Q: What surface of the target does this binder cover?

A: A largely helical face, with adjoining loops, of a C2H2-type domain-containing protein from Rotaria. All structures and outcomes here are computed predictions, so real binding may differ.

Q: The target sequence is: MKSLPVECSFCQWTGVLNNYQEHLDQSHPNLTCEFCHEHFNSVNDFNEHKVSKCQKMIVQCKLKDFGCNEQIIRAKIKDHYLSERHQHAIIKLIRQSSLQSNDQQIHIDLP

The starting design, a two-helix minibinder of 63 residues, is: SRRERRMLRRVARRKIRRIRTLLIMLRRERASSHPSPRIIREIEDEIMMNEVMLHTINRMLAQ

Would the binder replacements L8I+P37V+E42L+I57V mature its affinity?

A: No, they are predicted to erode it. In the starting design, L8 grazes target I94, while P37, E42 and I57 rest against target E48, P111 and I94, respectively. The mutant has no reliable placement on the target, and no single replacement can be blamed. The starting sequence remains the working design.

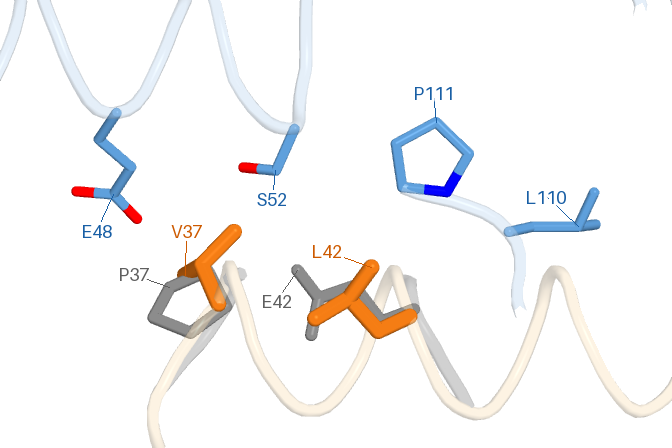
P37V and E42L are overlaid on the earlier pose, with old side chains gray, new ones orange, and target E48, S52, L110 and P111 blue. These views use one predicted model apiece and draw its polar contacts as dashes; the discussion ignores those that don't recur across predictions.

Q: In what direction, if any, would E44Q move binding?

A: Sharply upward, by prediction. On helix 2, the glutamate has no stable partner, and the similarly sized but neutral glutamine only brushes target S52. The binder shifts, bringing its V11, P37 and D45 against target S98, V51 and K62, respectively. Meanwhile, M7 leaves target I94, and M53 leaves target I90 and I108. Removing the charge may favor this new seating, though the local contact does not explain the gain. E44Q enters the working design.

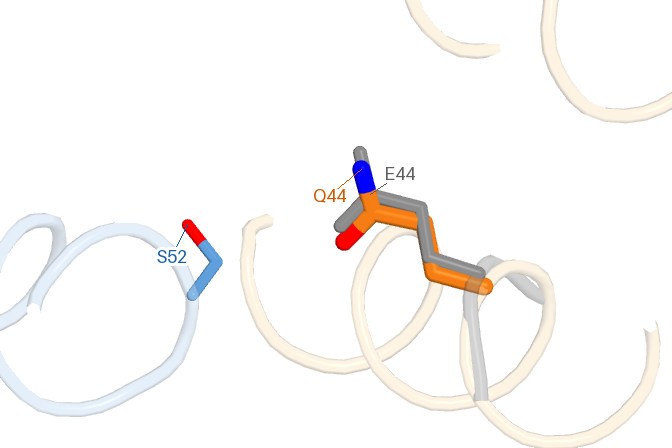
E44Q is shown beside target S52, with the old binder overlaid on the new pose.

Q: Is M49W an upgrade or a downgrade for binding?

A: A predicted downgrade. M49 on helix 2 lies against target Y81, and the larger tryptophan also reaches target K62, L63 and L93. Binder P37 gains contact with target N47, and T56 a hydrogen bond to target Q87. However, D45 loses target K62, and V52 loses target L82 and I90. The bulky ring may make its contacts at its neighbors' expense, and methionine stays.

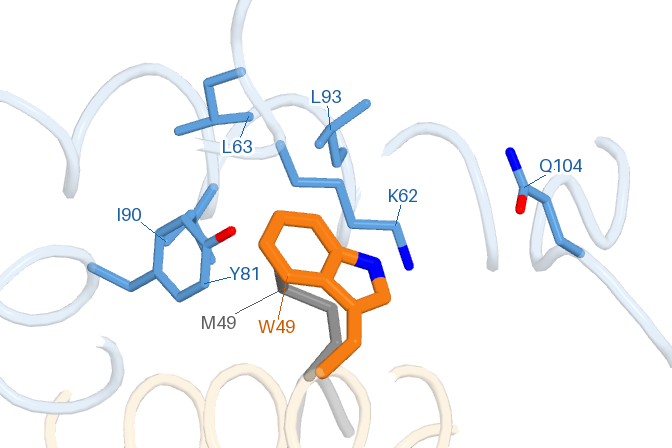
M49W is shown among target K62, L63, Y81, I90, L93 and Q104.

Q: Would E51F count as an affinity-maturing change?

A: No, predicted affinity falls steeply. E51 on helix 2 forms a salt bridge with target K78, which phenylalanine cannot do, and the mutant finds no convincing bound arrangement. The charge pair probably helps position the helix. E51 is kept.

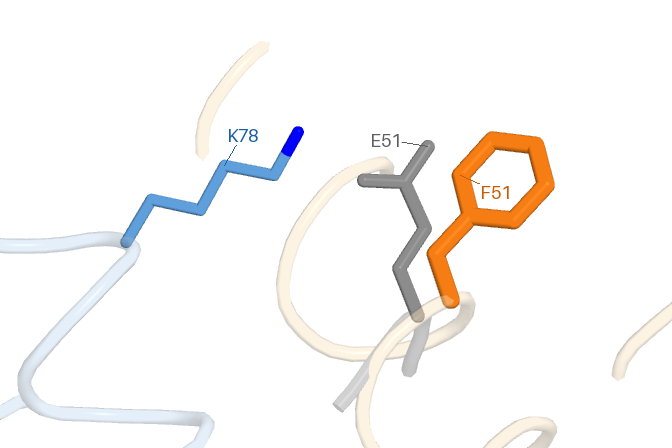
E51F is shown next to target K78.

Q: Which way, if any, would E4Q+V11G+D45N+E46F move binding?

A: Far downward, in the prediction. Binder E4 pairs with target R95, V11 meets target S98 and D45 meets target K62, while E46 has no lasting partner. The mutant cannot be placed with confidence. Removing acids near basic target residues could hurt, as could a flexible glycine within helix 1, but the effects cannot be separated. None is adopted.

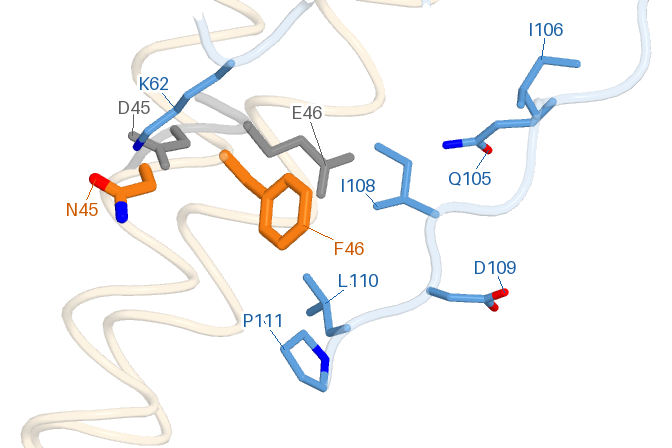
E46F and D45N are shown with target K62 and nearby residues including I106, I108 and L110.

Q: For binding, is E29N an upgrade or a downgrade?

A: Neither; it is modelled as a sideways move. This helix 1 position makes no consistent target contact with either side chain, which may explain the tolerance. Elsewhere, binder I40 and Q44 settle against target V51 and S52, and R41 is no longer near the like charge of target R74, without net benefit. E29 stays.

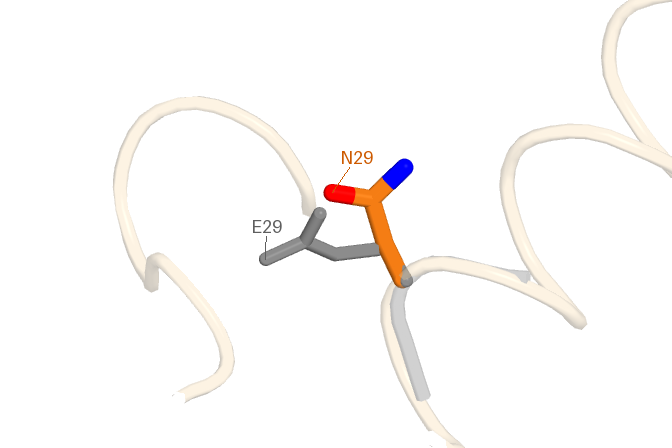
E29N is shown with the old binder overlaid on the new pose and no target residue close enough to draw.

Q: Would E42D mature affinity?

A: No, predicted affinity stays flat. Aspartate keeps the charge on a shorter side chain, and neither acid steadily engages the target from this helix 2 site. Binder R59 loses its hydrogen bond to target Q87 at no evident cost. The working design is unchanged.

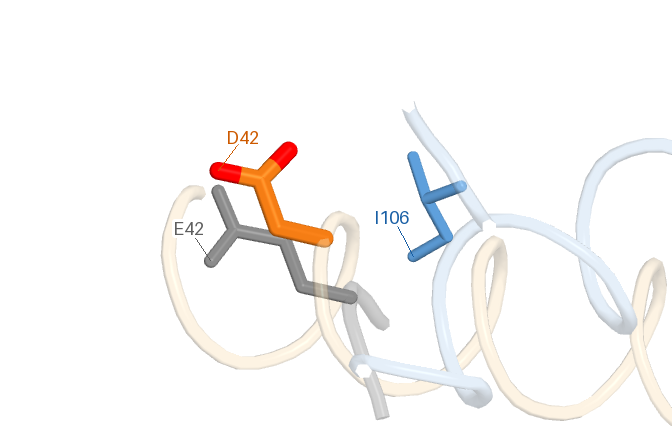
E42D is shown with target I106.

Q: In what direction, if any, would Q44L+V52Y take binding?

A: Steeply downward, as modelled. Q44 only skims target S52, but V52 nestles against target Y81, L82 and I90. No dependable complex emerges for the mutant. Tyrosine may be too large for the hydrophobic patch that valine fits, although Q44L could also be responsible. Both are dropped.

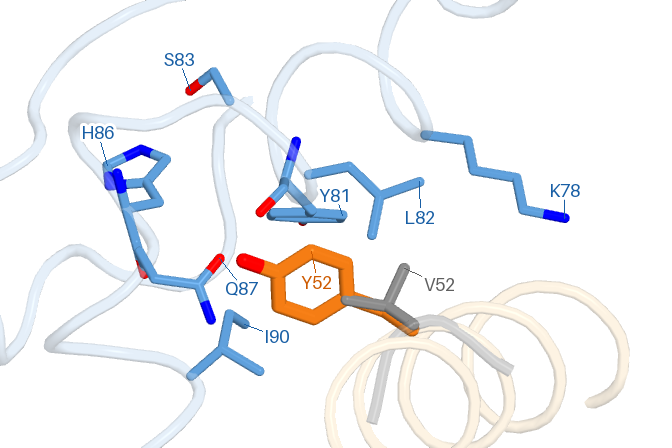
V52Y is overlaid on the earlier pose amid target residues including K78, Y81, L82 and I90.

Q: Is the R38Y+M60R mutant an upgrade or a downgrade?

A: An upgrade in predicted binding. Early in helix 2, R38 hardly reaches target V51, whereas tyrosine lies against it and hydrogen bonds to target N47. Near the other end, R60 preserves methionine's contact with target I91 but brings a positive charge close to target R95. The tyrosine's ring and hydroxyl offer a plausible explanation, though neither replacement is tested alone. Both join the working design.

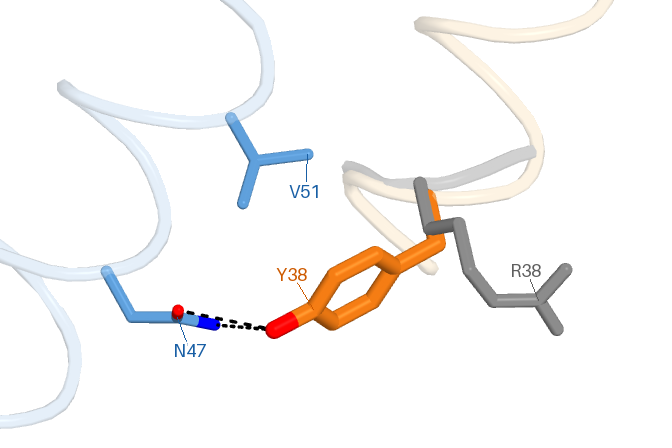
R38Y is shown with target N47 and V51.

Q: Would E4Y+R14Q+L23K+M48I be considered affinity-maturing?

A: Yes, it is expected to mature affinity. On helix 1, E4Y trades a salt bridge with target R95 for packing against it. R14Q gives up a hydrogen bond to the backbone of target S97 for a light touch, and position 23 has no regular partner either way. On helix 2, M48I keeps target Y81 and exchanges target K78 for I77, a reasonable match for a branched hydrophobic side chain. Binder R60 also no longer sits near target R95. Better packing and less repulsion may both contribute, but the credit belongs to the set, and all four carry forward.

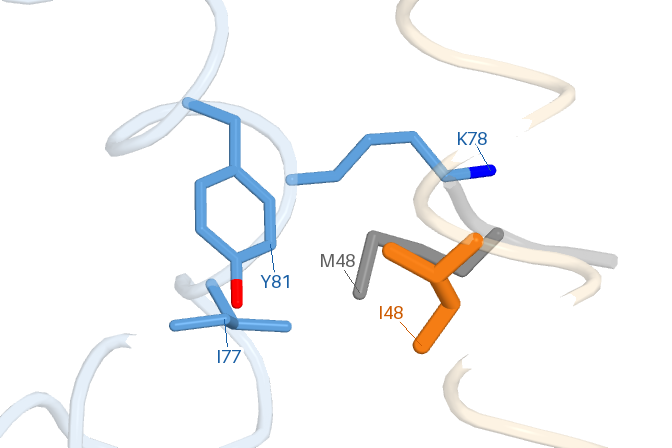
M48I is shown with target I77, K78 and Y81.

Q: Where, if anywhere, would L8E+Q14L+N50F+I57L move binding?

A: A long way downward, by prediction. L8 and Q14 lightly touch target I94 and S97, N50 has no settled contact, and I57 presses on target I94. The mutant's position is uncertain. Adding charge and changing side-chain shape around the hydrophobic I94 might disturb packing, but the cause is unresolved. The set is discarded.

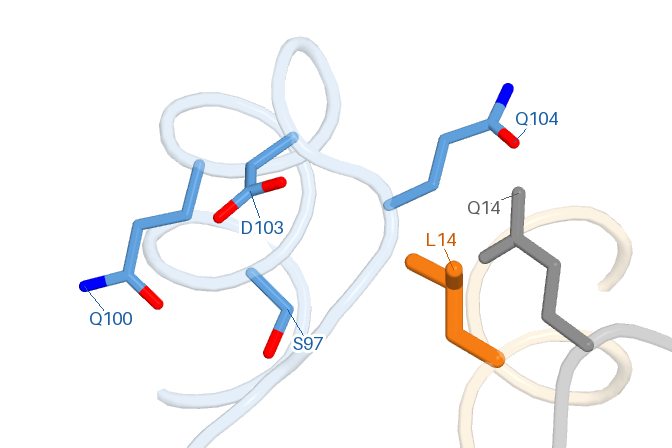
Q14L is shown with target S97, Q100, D103 and Q104.

Q: Is Q14R+Y38L+Q44E+R60M an upgrade or a downgrade?

A: A large predicted downgrade. R14 brushes target S98 and Q100 as well as S97, L38 retains only a trace of tyrosine's contact with target V51, and M60 still meets target I91. E44 swaps a glancing contact with target S52 for a salt bridge with target R74, while binder V11 and I40 lose target I94 and S52. Undoing E44Q is a likely contributor, given its effect alone, and the new salt bridge does not rescue this combination. The working design stands.

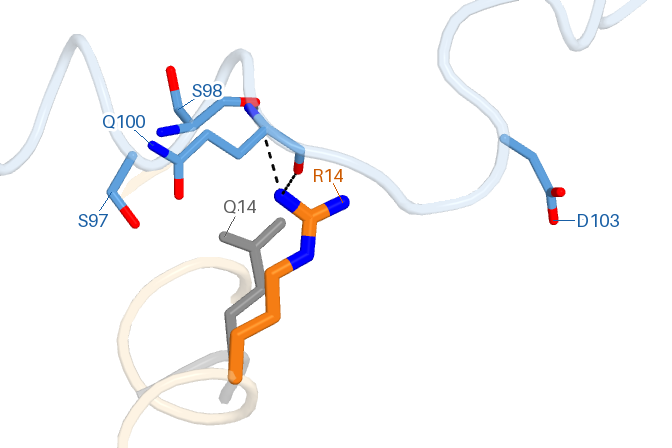
Q14R is shown with target S97, S98, Q100 and D103.

Q: Would H55M be an affinity-maturing replacement?

A: No, computed affinity stays about level. Histidine and methionine both lean on target L82 from helix 2, so either seems able to supply the packing needed there. H55 is retained.

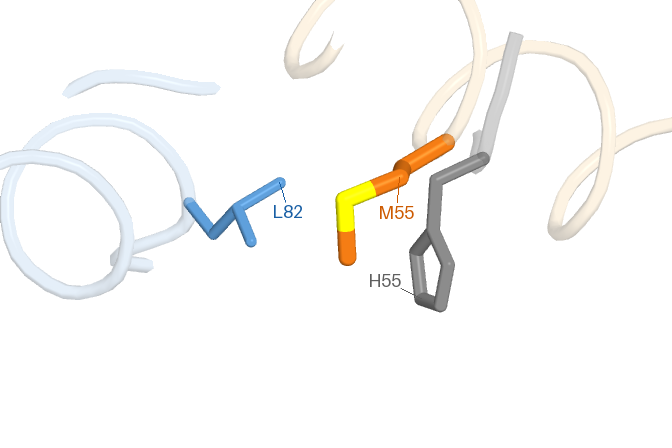
H55M is shown beside target L82.

Q: In which direction, if any, would E51A shift binding?

A: Strongly downward, according to the prediction. Alanine removes the salt bridge to target K78, and no trustworthy placement remains. Since a small, helix-friendly residue fares poorly here just as bulky phenylalanine does, the missing acid is the likeliest cause. E51 stays.

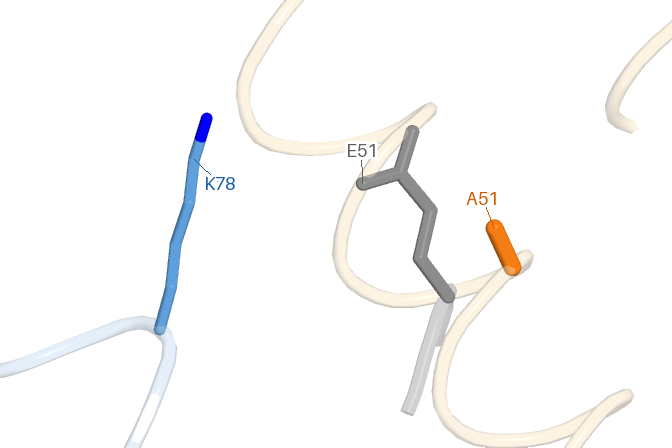
E51A is shown next to target K78.

Q: Is M7F+K15R+R41K+E46L an upgrade or a downgrade?

A: A severe downgrade in expected binding. M7 rests on target S98, K15 hydrogen bonds to target S97 and R41 lies against target V51, while E46 lacks a steady partner. The mutant gives no credible complex, so its contacts cannot show whether the ring, the swaps between basic residues or the lost acid is at fault. None is kept.

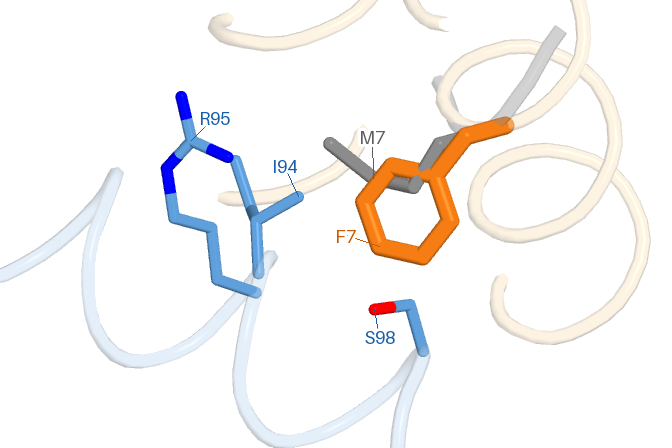
M7F is overlaid on the earlier pose near target I94, R95 and S98.

Q: Would M7H+Q44Y mature affinity?

A: No, it greatly erodes predicted affinity. H7 only grazes target S98, where methionine packs, and Y44 loses glutamine's faint contact with target S52. The binder shifts, taking V11 off target I94 and S98, and P37 off target E48. Either ring might upset the seating of both helices, and neither is adopted.

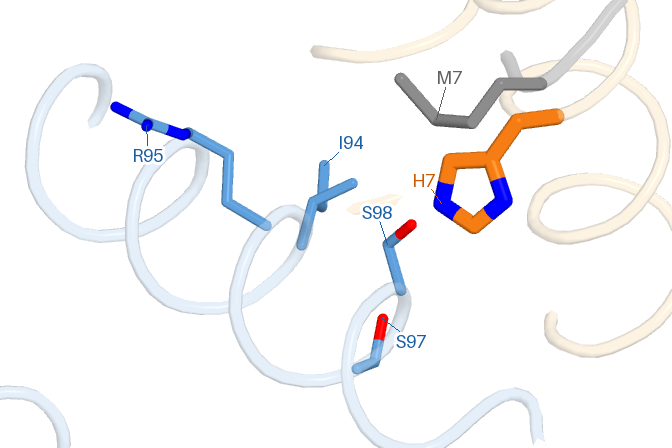
M7H is shown with target I94, R95, S97 and S98.

Q: Which design comes out best overall?

A: The one carrying E4Y+R14Q+L23K+R38Y+E44Q+M48I+M60R. Its interface is confidently modelled, and its predicted binding is far better than that of the starting design.

Its sequence is: SRRYRRMLRRVARQKIRRIRTLKIMLRRERASSHPSPYIIREIQDEIIMNEVMLHTINRRLAQ

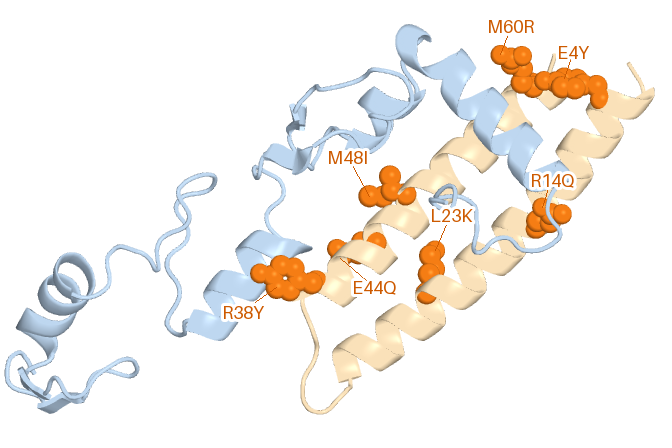
The final complex is shown with the target pale blue, the binder pale orange and the side chains that differ from the start as orange spheres.

Q: What does this target want from a binder?

A: The predictions favor a hydrophobic stripe of moderately sized side chains along helix 2. Binder I48, M49 and V52 gather around target Y81, while M53, T56 and I57 cover the patch formed by target I90, L93 and I94. Acids flank the stripe, with E51 pairing with target K78 and D45 with target K62. The evidence is firmest for E51 and for glutamine over glutamate at binder position 44, despite that residue's slight contact.

Toward the ends of helix 2, P37, Y38 and R41 cover target V51, and R60 meets target I91. Helix 1 adds Y4 against target R95, the nonpolar M7 and V11 against target S98, and a hydrogen bond from K15 to target S97. Binder positions 29, 42 and 55 each tolerate the one replacement tested there alone.

The predictions disfavor removing the acid at binder position 51 or putting tryptophan at 49. Less certainly, because they come only in combinations, tyrosine at 52, rings at 7, and leucine or tyrosine at 44 are also best avoided.